# Design review: a nanobody against a Proteus mirabilis tail fiber assembly protein

The target is a tail fiber assembly protein from Proteus mirabilis.

Target sequence: MIESIKNIRQHREIPLSKGVECEVKFSEFDSFIPYFALSDDCELLGREVYQHCLSGYYGDILPPLPLTNEELVAIEKNTQQTLLQEALHNIILLKDAQDGGYIEPEDIPRLIAWQKYRYELTKVDFSTYPNIQWPKKPE

Starting nanobody, numbered sequentially: QVQLVESGGGLVQAGDSLRLSCAASGRTDSIFFMGWFRQAPGKERERVASINLKGGIIDYADSVKGRFTISRDNAKRTLYLQMNTLKPEDTAVYYCAAVDYSAKAYWGQGTQVTVSS

Here is the predicted structure of the unmutated complex.
């Protein structure tokens, strides 16, 4: 049995029409439990919690929590990984041509540029967030 | 019906580590919440760490953040609490708890953790 709900909050990524975050206290349990309730939850309890959250009875629905600096830095680190994968993909194509003896002369400097860019990506200093210096991607 | 059995408690010195285990048995398929609670003599039982299995939400009490880690082995139906950098203030009986989708709560019998200075 739902005894109380508090700290009702809109999820950062899921629209309120589909889900809501809260803390629920059940009558048989002596602590509030964090709960992510969905409007179309497969469990009856989830649908009931969602309806209670939207009812207004237990208070206002708070805005989503902002991303922390740690989370924002993690997004930048994911960007680095994506750029490293792109650089590796370009290097592999050109390196295969070089190793196979069929690389065109104009592509040799492109290979070098991608190899240098990949190296420079490994040197990105995330401690300078939000002013991170990114190497320029080859043309 | 769900049974919870804690183990891994003991007497340790400040700064030491312990790992608590909670073995869950019985009808565990409907459990969506598991957590560790503790009660020191003369104090109310308090939440230490918890995991909501629906969405994988993990929460810690402020007093243990950065020192304790909750984890779960789904295959073994076992909840763990890794307790590092233990302090005398962590001395308590530690309980495992679970809640199912019928909002029924289950508690273990507890395991004593004693941290000497």
């Amino acid at each position: 049995m739902i005894e109380s709900i508090k700290n009702i909050r809109q999820h950062r990524e899921i629209p309120l029409s589909k889900g809501v975050e809260c803390e629920v206290k059940f009558s048989e349990f002596d602590s509030f439990i964090p709960y992510f309730a969905l409007s179309d939850d497969c469990e009856l309890l989830g649908r009931e919690v969602y309806q209670h959250c939207l009812s207004g009875y237990y208070g206002d629905i708070l805005p989503p929590l902002p991303l922390t600096n740690e989370e924002l830095v993690a997004i930048e680190k994911n960007t680095q990984q994506t750029l490293l994968q792109e650089a590796l993909h370009n290097i592999i194509l050109l390196k295969d041509a070089q190793d196979g003896g069929y690389i065109e002369p104009e592509d040799i400097p492109r290979l070098i540029a991608w190899q240098k860019y990949r190296y420079e990506l490994t040197k990105v200093d995330f401690s300078t967030y939000p002013n991170i210096q990114w190497p320029k991607k080859p043309e | 019906q769900v049974q919870l059995v804690e183990s891994g408690g003991g007497l340790v010195q400040a700064g030491d580590s312990l790992r608590l285990s909670c073995a869950a048995s019985g009808r565990t398929d409907s459990i969506f919440f598991m957590g560790w609670f503790r009660q020191a003599p003369g104090k109310e039982r308090e939440r230490v760490a918890s995991i909501n299995l629906k969405g994988g939400i993990i929460d810690y009490a402020d007093s243990v953040k950065g020192r304790f880690t909750i984890s779960r082995d789904n295959a073994k139906r076992t909840l763990y609490l890794q307790m590092n950098t233990l302090k005398p203030e962590d001395t308590a009986v530690y309980y495992c708890a679970a809640v199912d989708y019928s909002a029924k709560a289950y508690w273990g019998q507890g395991t004593q953790v004693t941290v000497s200075s």

All structures and binding effects described here are computed, not measured in a laboratory.

## 1. Y101N

Y101N replaces the binder's CDR3 residue Tyr101, which rests against target Glu43. Benchmarked against the starting sequence, the variant ranks higher for predicted binding and becomes the parent sequence, on which further substitutions are made. Asn101 still touches Glu43, while binder Phe37 loses contact with target Ser31. A small polar side chain may suit this acidic neighbour, though the contacts do not explain the gain.

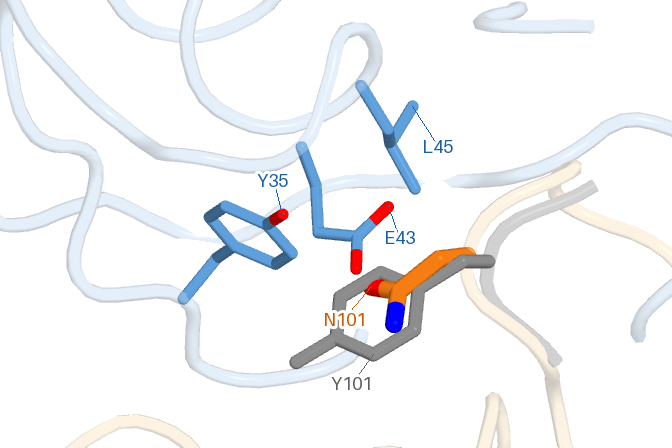
Y101N near target Tyr35, Glu43 and Leu45, with the old side chain gray, the new one orange and target residues blue. Here and below, any dashes link polar atoms that lie close in one sampled model; the text goes by what most predictions agree on, which may be fewer bonds.

## 2. A103Y

A103Y enlarges a CDR3 alanine that touches target Phe26. Our model estimates that it diminishes binding, so Ala103 stays. The variant has no reliable placement on the target; there is probably too little room for a ring.

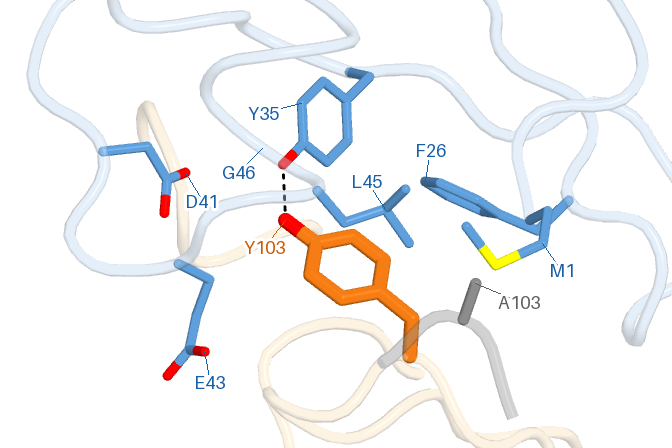
A103Y near target Met1, Phe26, Tyr35 and Leu45.

## 3. F33W, V99H, D100E, N101L

Binder Phe33 and Val99 both contact target Phe29 and Ile33, and Val99 also reaches Phe26. Binder Asp100 grazes target Leu45, and Asn101 meets Glu43. After these substitutions, predicted affinity is far lower, and the parent sequence stands. The binding geometry is uncertain. Crowding of the hydrophobic contacts is plausible, but no single substitution can be blamed.

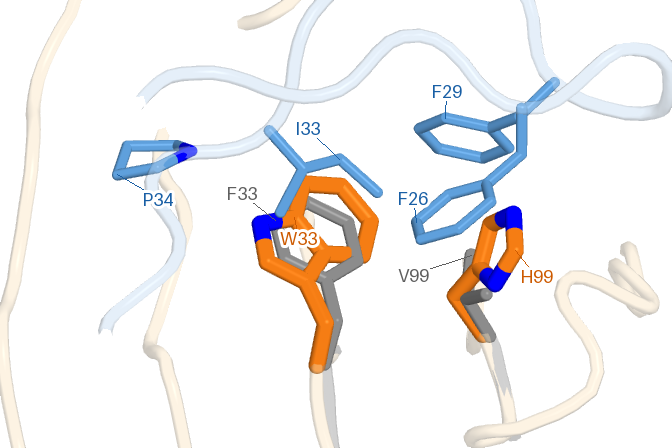
V99H and F33W overlaid on the parent pose, with target Phe26, Phe29 and Ile33.

## 4. G55I

G55I adds a side chain at a CDR2 glycine that has no lasting target contact. Against the parent sequence, predicted binding is far stronger, and Ile55 is carried forward. It lies against target Pro34, Tyr35 and Phe36, and binder Ala103 gains packing and a backbone-to-backbone hydrogen bond with target Met1. The likely benefit is that a branched hydrocarbon covers strand surface that glycine leaves exposed.

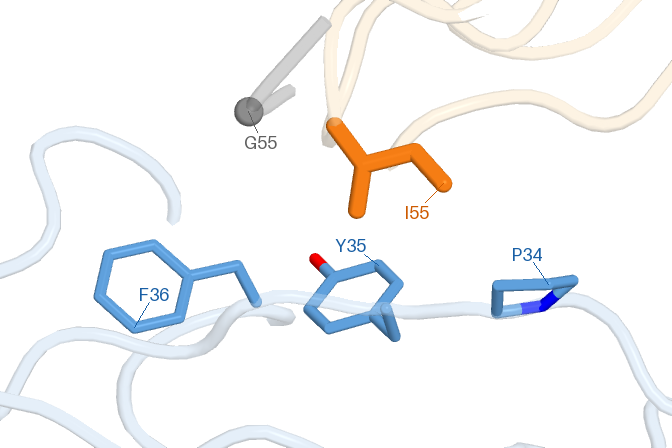
G55I beside target Pro34, Tyr35 and Phe36.

## 5. F33V

F33V removes the CDR1 ring that meets target Phe29 and Ile33. Modelled binding is sharply down from the parent sequence, so Phe33 stays. No dependable pose emerges. Valine is hydrophobic but probably too short to replace the ring's packing.

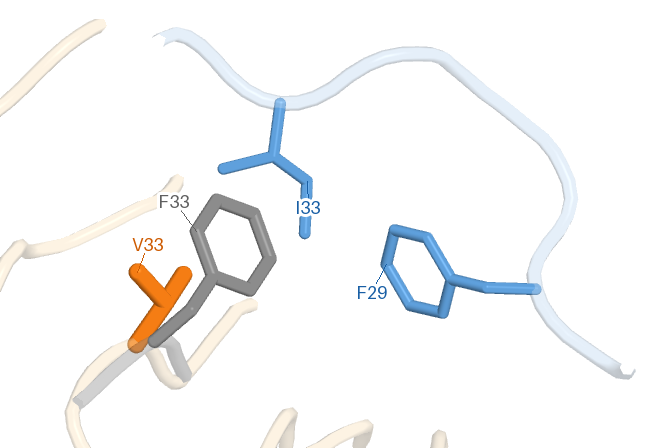
F33V overlaid on the parent pose, with target Phe29 and Ile33.

## 6. F32V

F32V shrinks the neighbouring CDR1 residue, which sits against target Phe26 and Tyr35. Benchmarked against the parent sequence, this design ranks far lower for predicted binding and is dropped. Its contacts cannot be assigned with confidence, but lost aromatic packing is a likely cause.

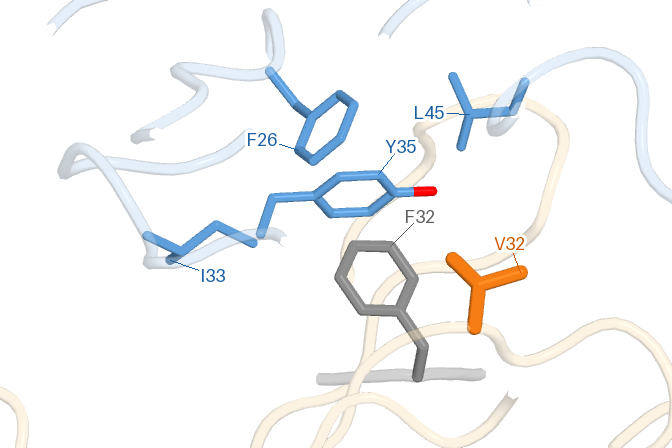
F32V near target Phe26, Ile33, Tyr35 and Leu45.

## 7. V99D

V99D puts an acid where binder Val99 touches target Phe26, Phe29 and Ile33. Our model estimates that it greatly diminishes binding, and Val99 stays. The complex is poorly defined. Burying a carboxylate among hydrophobic side chains would strip its water without supplying a polar partner.

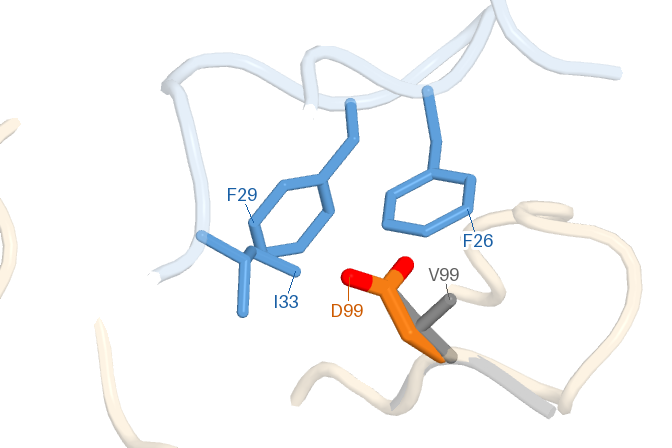
V99D overlaid on the parent pose, with target Phe26, Phe29 and Ile33.

## 8. N101Q

N101Q lengthens the binder amide next to target Glu43. After this substitution, expected affinity is lower, so Asn101 stays. Gln101 also touches Glu43, leaving the loss unexplained by contacts. Since asparagine outranks both glutamine and tyrosine, a compact side chain may fit best.

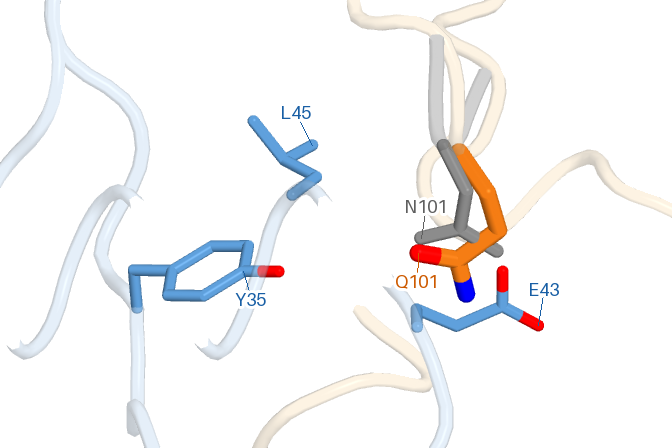
N101Q near target Tyr35, Glu43 and Leu45.

## 9. D100G

D100G removes a CDR3 side chain at a position that only brushes target Leu45. Computed binding is down from the parent sequence, which is retained. Gly100 still brushes Leu45, but binder Ile55 loses target Tyr35 and binder Ala103 loses its own contact with Leu45. Glycine may loosen the loop and shift how the binder sits.

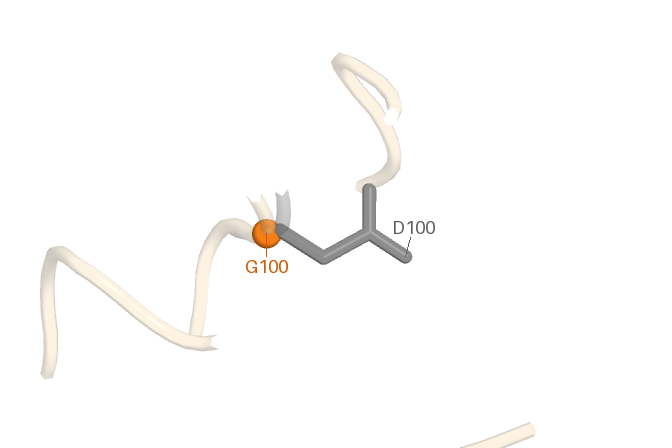
D100G, with no target residue close enough to draw.

## 10. A97R

A97R replaces a small CDR3 residue lying against target Phe29. The variant ranks far below the parent sequence for predicted binding and is set aside. It has no trustworthy pose; a long, charged arginine probably cannot fit where a methyl group meets the ring.

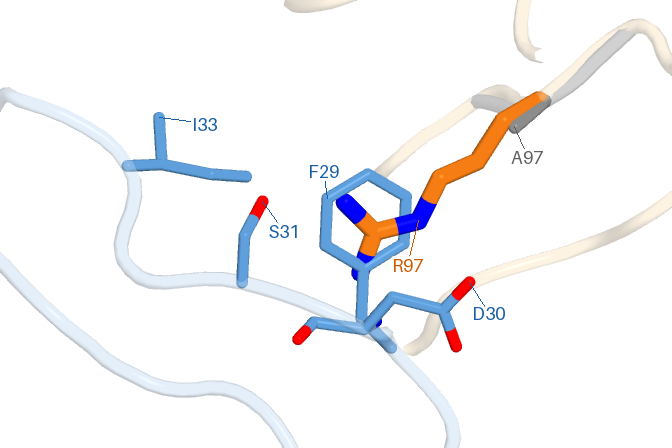
A97R overlaid on the parent pose, with target Phe29, Asp30, Ser31 and Ile33.

## 11. N52Q, I55L, A97F, A103L

Binder Asn52 hydrogen-bonds to the backbone of target Pro34, and Ile55 covers target Pro34 through Phe36. Binder Ala97 touches target Phe29, while Ala103 meets target Met1, Phe26 and Leu45. Our model estimates that the combination greatly diminishes binding, and none of it is kept. The new contacts are uncertain. Enlarging both alanines may crowd the interface, although the individual effects cannot be separated.

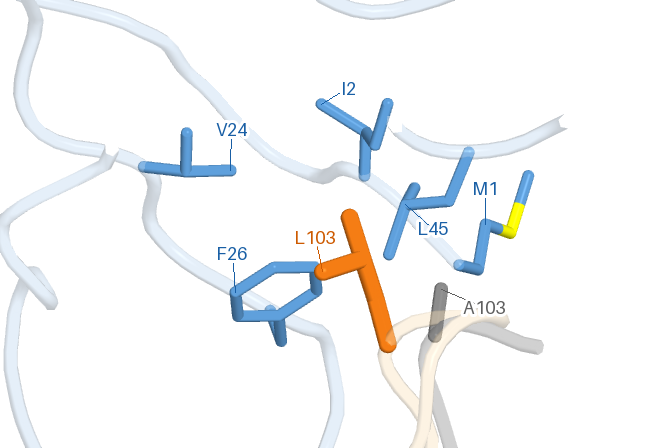
A103L overlaid on the parent pose, with target Met1, Phe26 and Leu45.

## 12. F33H, N52L, S102L, A105S

Binder Phe33 meets target Phe29 and Ile33, and Asn52 bonds to the target backbone at Pro34. Binder Ser102 grazes target Met1, and Ala105 rests on target Glu28 and Phe29. After these substitutions, predicted affinity is far lower, so the parent sequence stands. The model cannot place the variant reliably. Added polarity near Phe29 and loss of the Asn52 hydrogen bond could each contribute.

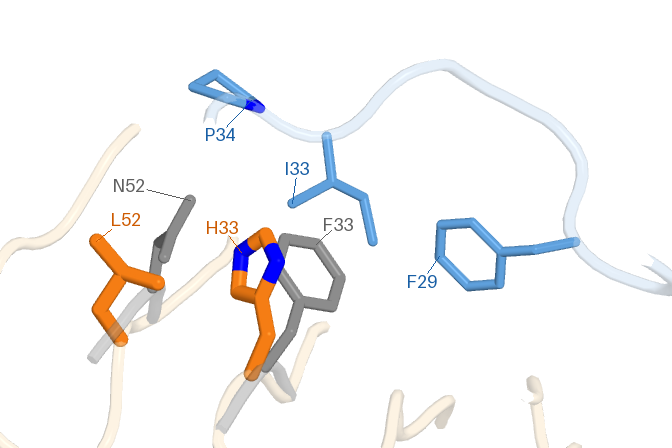
F33H and N52L overlaid on the parent pose, with target Phe29, Ile33 and Pro34.

## 13. V99F

V99F introduces a ring where binder Val99 meets target Phe26, Phe29 and Ile33. Against the parent sequence, predicted binding is far weaker, and the design is dropped. No clear pose results. Phenylalanine is hydrophobic too, so the loss suggests that size matters here as well.

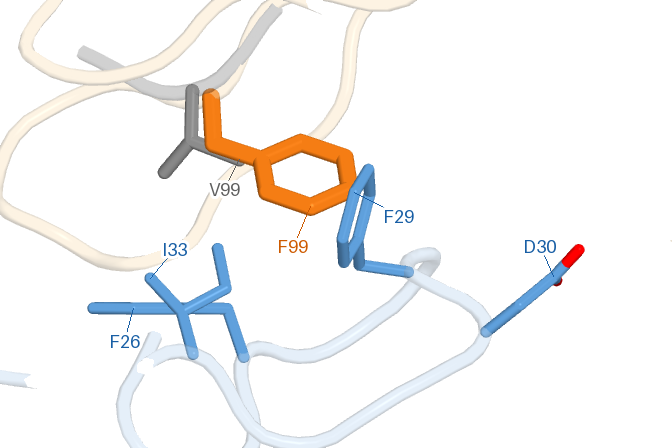
V99F overlaid on the parent pose, with target Phe26, Phe29 and Ile33.

## 14. L53W, I55V, I57V, K104R

Of these binder residues, only Ile55 touches the target consistently, at Pro34, Tyr35 and Phe36. Modelled binding is up, and this design becomes the parent sequence. Val55 keeps those contacts, and Arg104 now lies against target Glu28, while Trp53 and Val57 make no lasting contact. Binder Ala103 loses its hydrogen bond to target Met1. Arginine beside an acidic residue may help, but no substitution is tested alone.

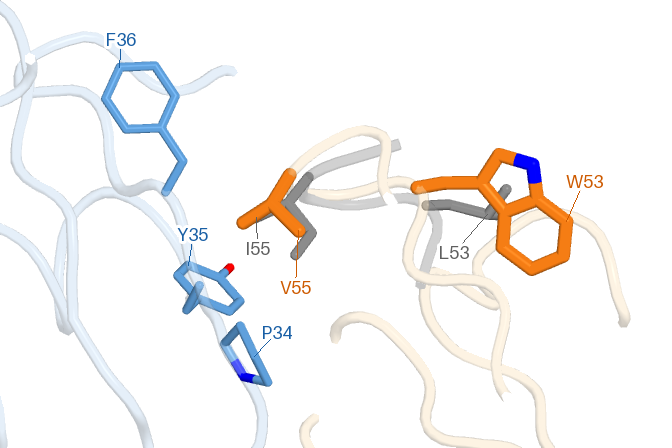
I55V and L53W, with target Pro34, Tyr35 and Phe36.

## 15. V99R

V99R places a positive charge at the binder's contact with target Phe26, Phe29 and Ile33. Benchmarked against the parent sequence, it ranks far lower for predicted binding and is not kept. Its placement is unresolved. Arginine likely combines the problems inferred for aspartate and phenylalanine: buried charge and excess bulk.

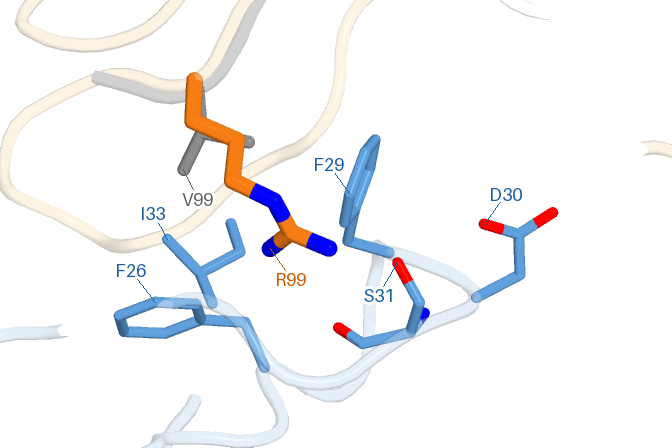
V99R overlaid on the parent pose, with target Phe26, Phe29, Asp30 and Ile33.

## 16. F32I, K54N, D100S, N101K

Binder Phe32 contacts target Phe26 and Tyr35, while Lys54 lies along Tyr35 and forms a salt bridge with target Asp41. Binder Asp100 skims target Leu45, and Asn101 touches Glu43. Our model estimates that these substitutions greatly diminish binding, so the parent sequence stays. No reliable contacts emerge. Losing the ring and the salt bridge may both matter, but their shares are unknown.

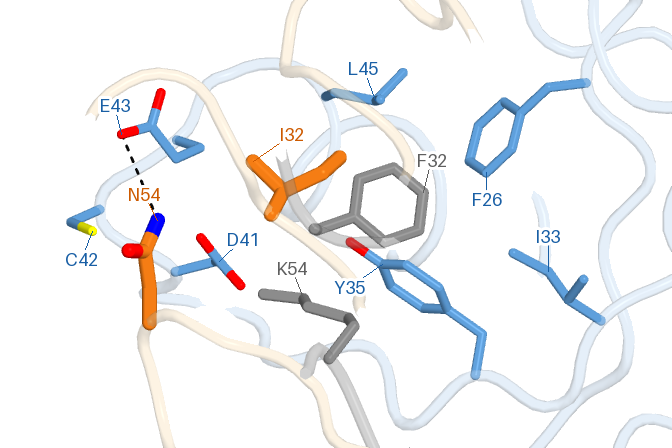
F32I and K54N near target Phe26, Tyr35 and Asp41.

## 17. A105H

A105H enlarges a CDR3 alanine that touches target Glu28 and Phe29 and hydrogen-bonds to Glu28 through its own backbone. After A105H, expected affinity is far lower, and Ala105 stays. The pose is uncertain; histidine is probably too bulky for such a close approach.

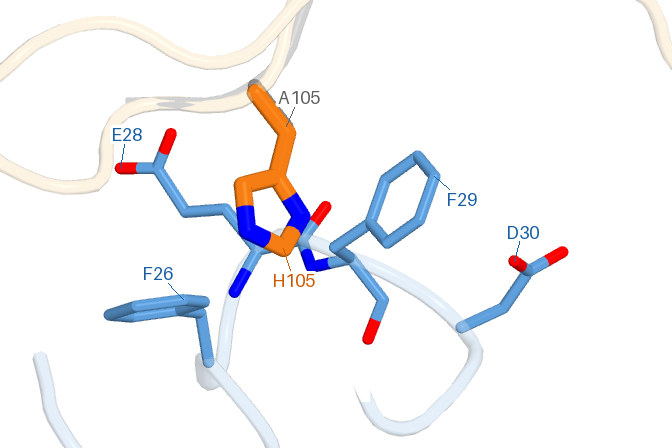
A105H overlaid on the parent pose, with target Phe26, Glu28, Phe29 and Asp30.

## What the predictions favor

Design 14 is the best overall, carrying L53W, G55V, I57V, Y101N and K104R relative to the start. Its predicted binding is far stronger than the starting nanobody's, and its interface is modelled with confidence.

Final sequence: QVQLVESGGGLVQAGDSLRLSCAASGRTDSIFFMGWFRQAPGKERERVASINWKVGVIDYADSVKGRFTISRDNAKRTLYLQMNTLKPEDTAVYYCAAVDNSARAYWGQGTQVTVSS

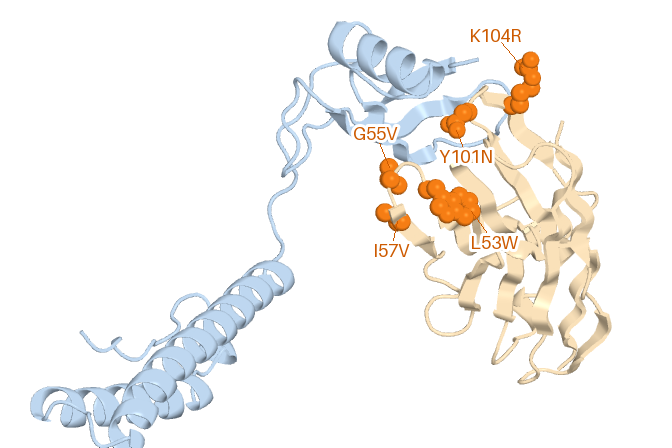
The final complex, with the target pale blue, the binder pale orange and side chains that differ from the start as orange spheres.

The predictions favor a close hydrophobic fit around target Phe26, Phe29, Ile33 and Tyr35. On the binder, that means phenylalanines at 32 and 33, a compact valine at 99, and alanines at 97, 103 and 105. Framework Phe37 and Trp107 also touch target Phe29, but are untested.

The clearest gain comes from a branched hydrophobic residue at binder position 55, covering target Pro34 through Phe36; isoleucine and valine both make these contacts. At the polar positions, the predictions favor Asn101 beside target Glu43, and Asp100 over glycine. The best design also pairs binder Asn52 with the target's Pro34 backbone, Lys54 with Asp41, Arg45 with Asp30 and Arg104 with Glu28, though none of these is tested in isolation.

The predictions disfavor shrinking the CDR1 rings, putting charge or bulk at 99, and replacing the CDR3 alanines at 97, 103 or 105 with large side chains.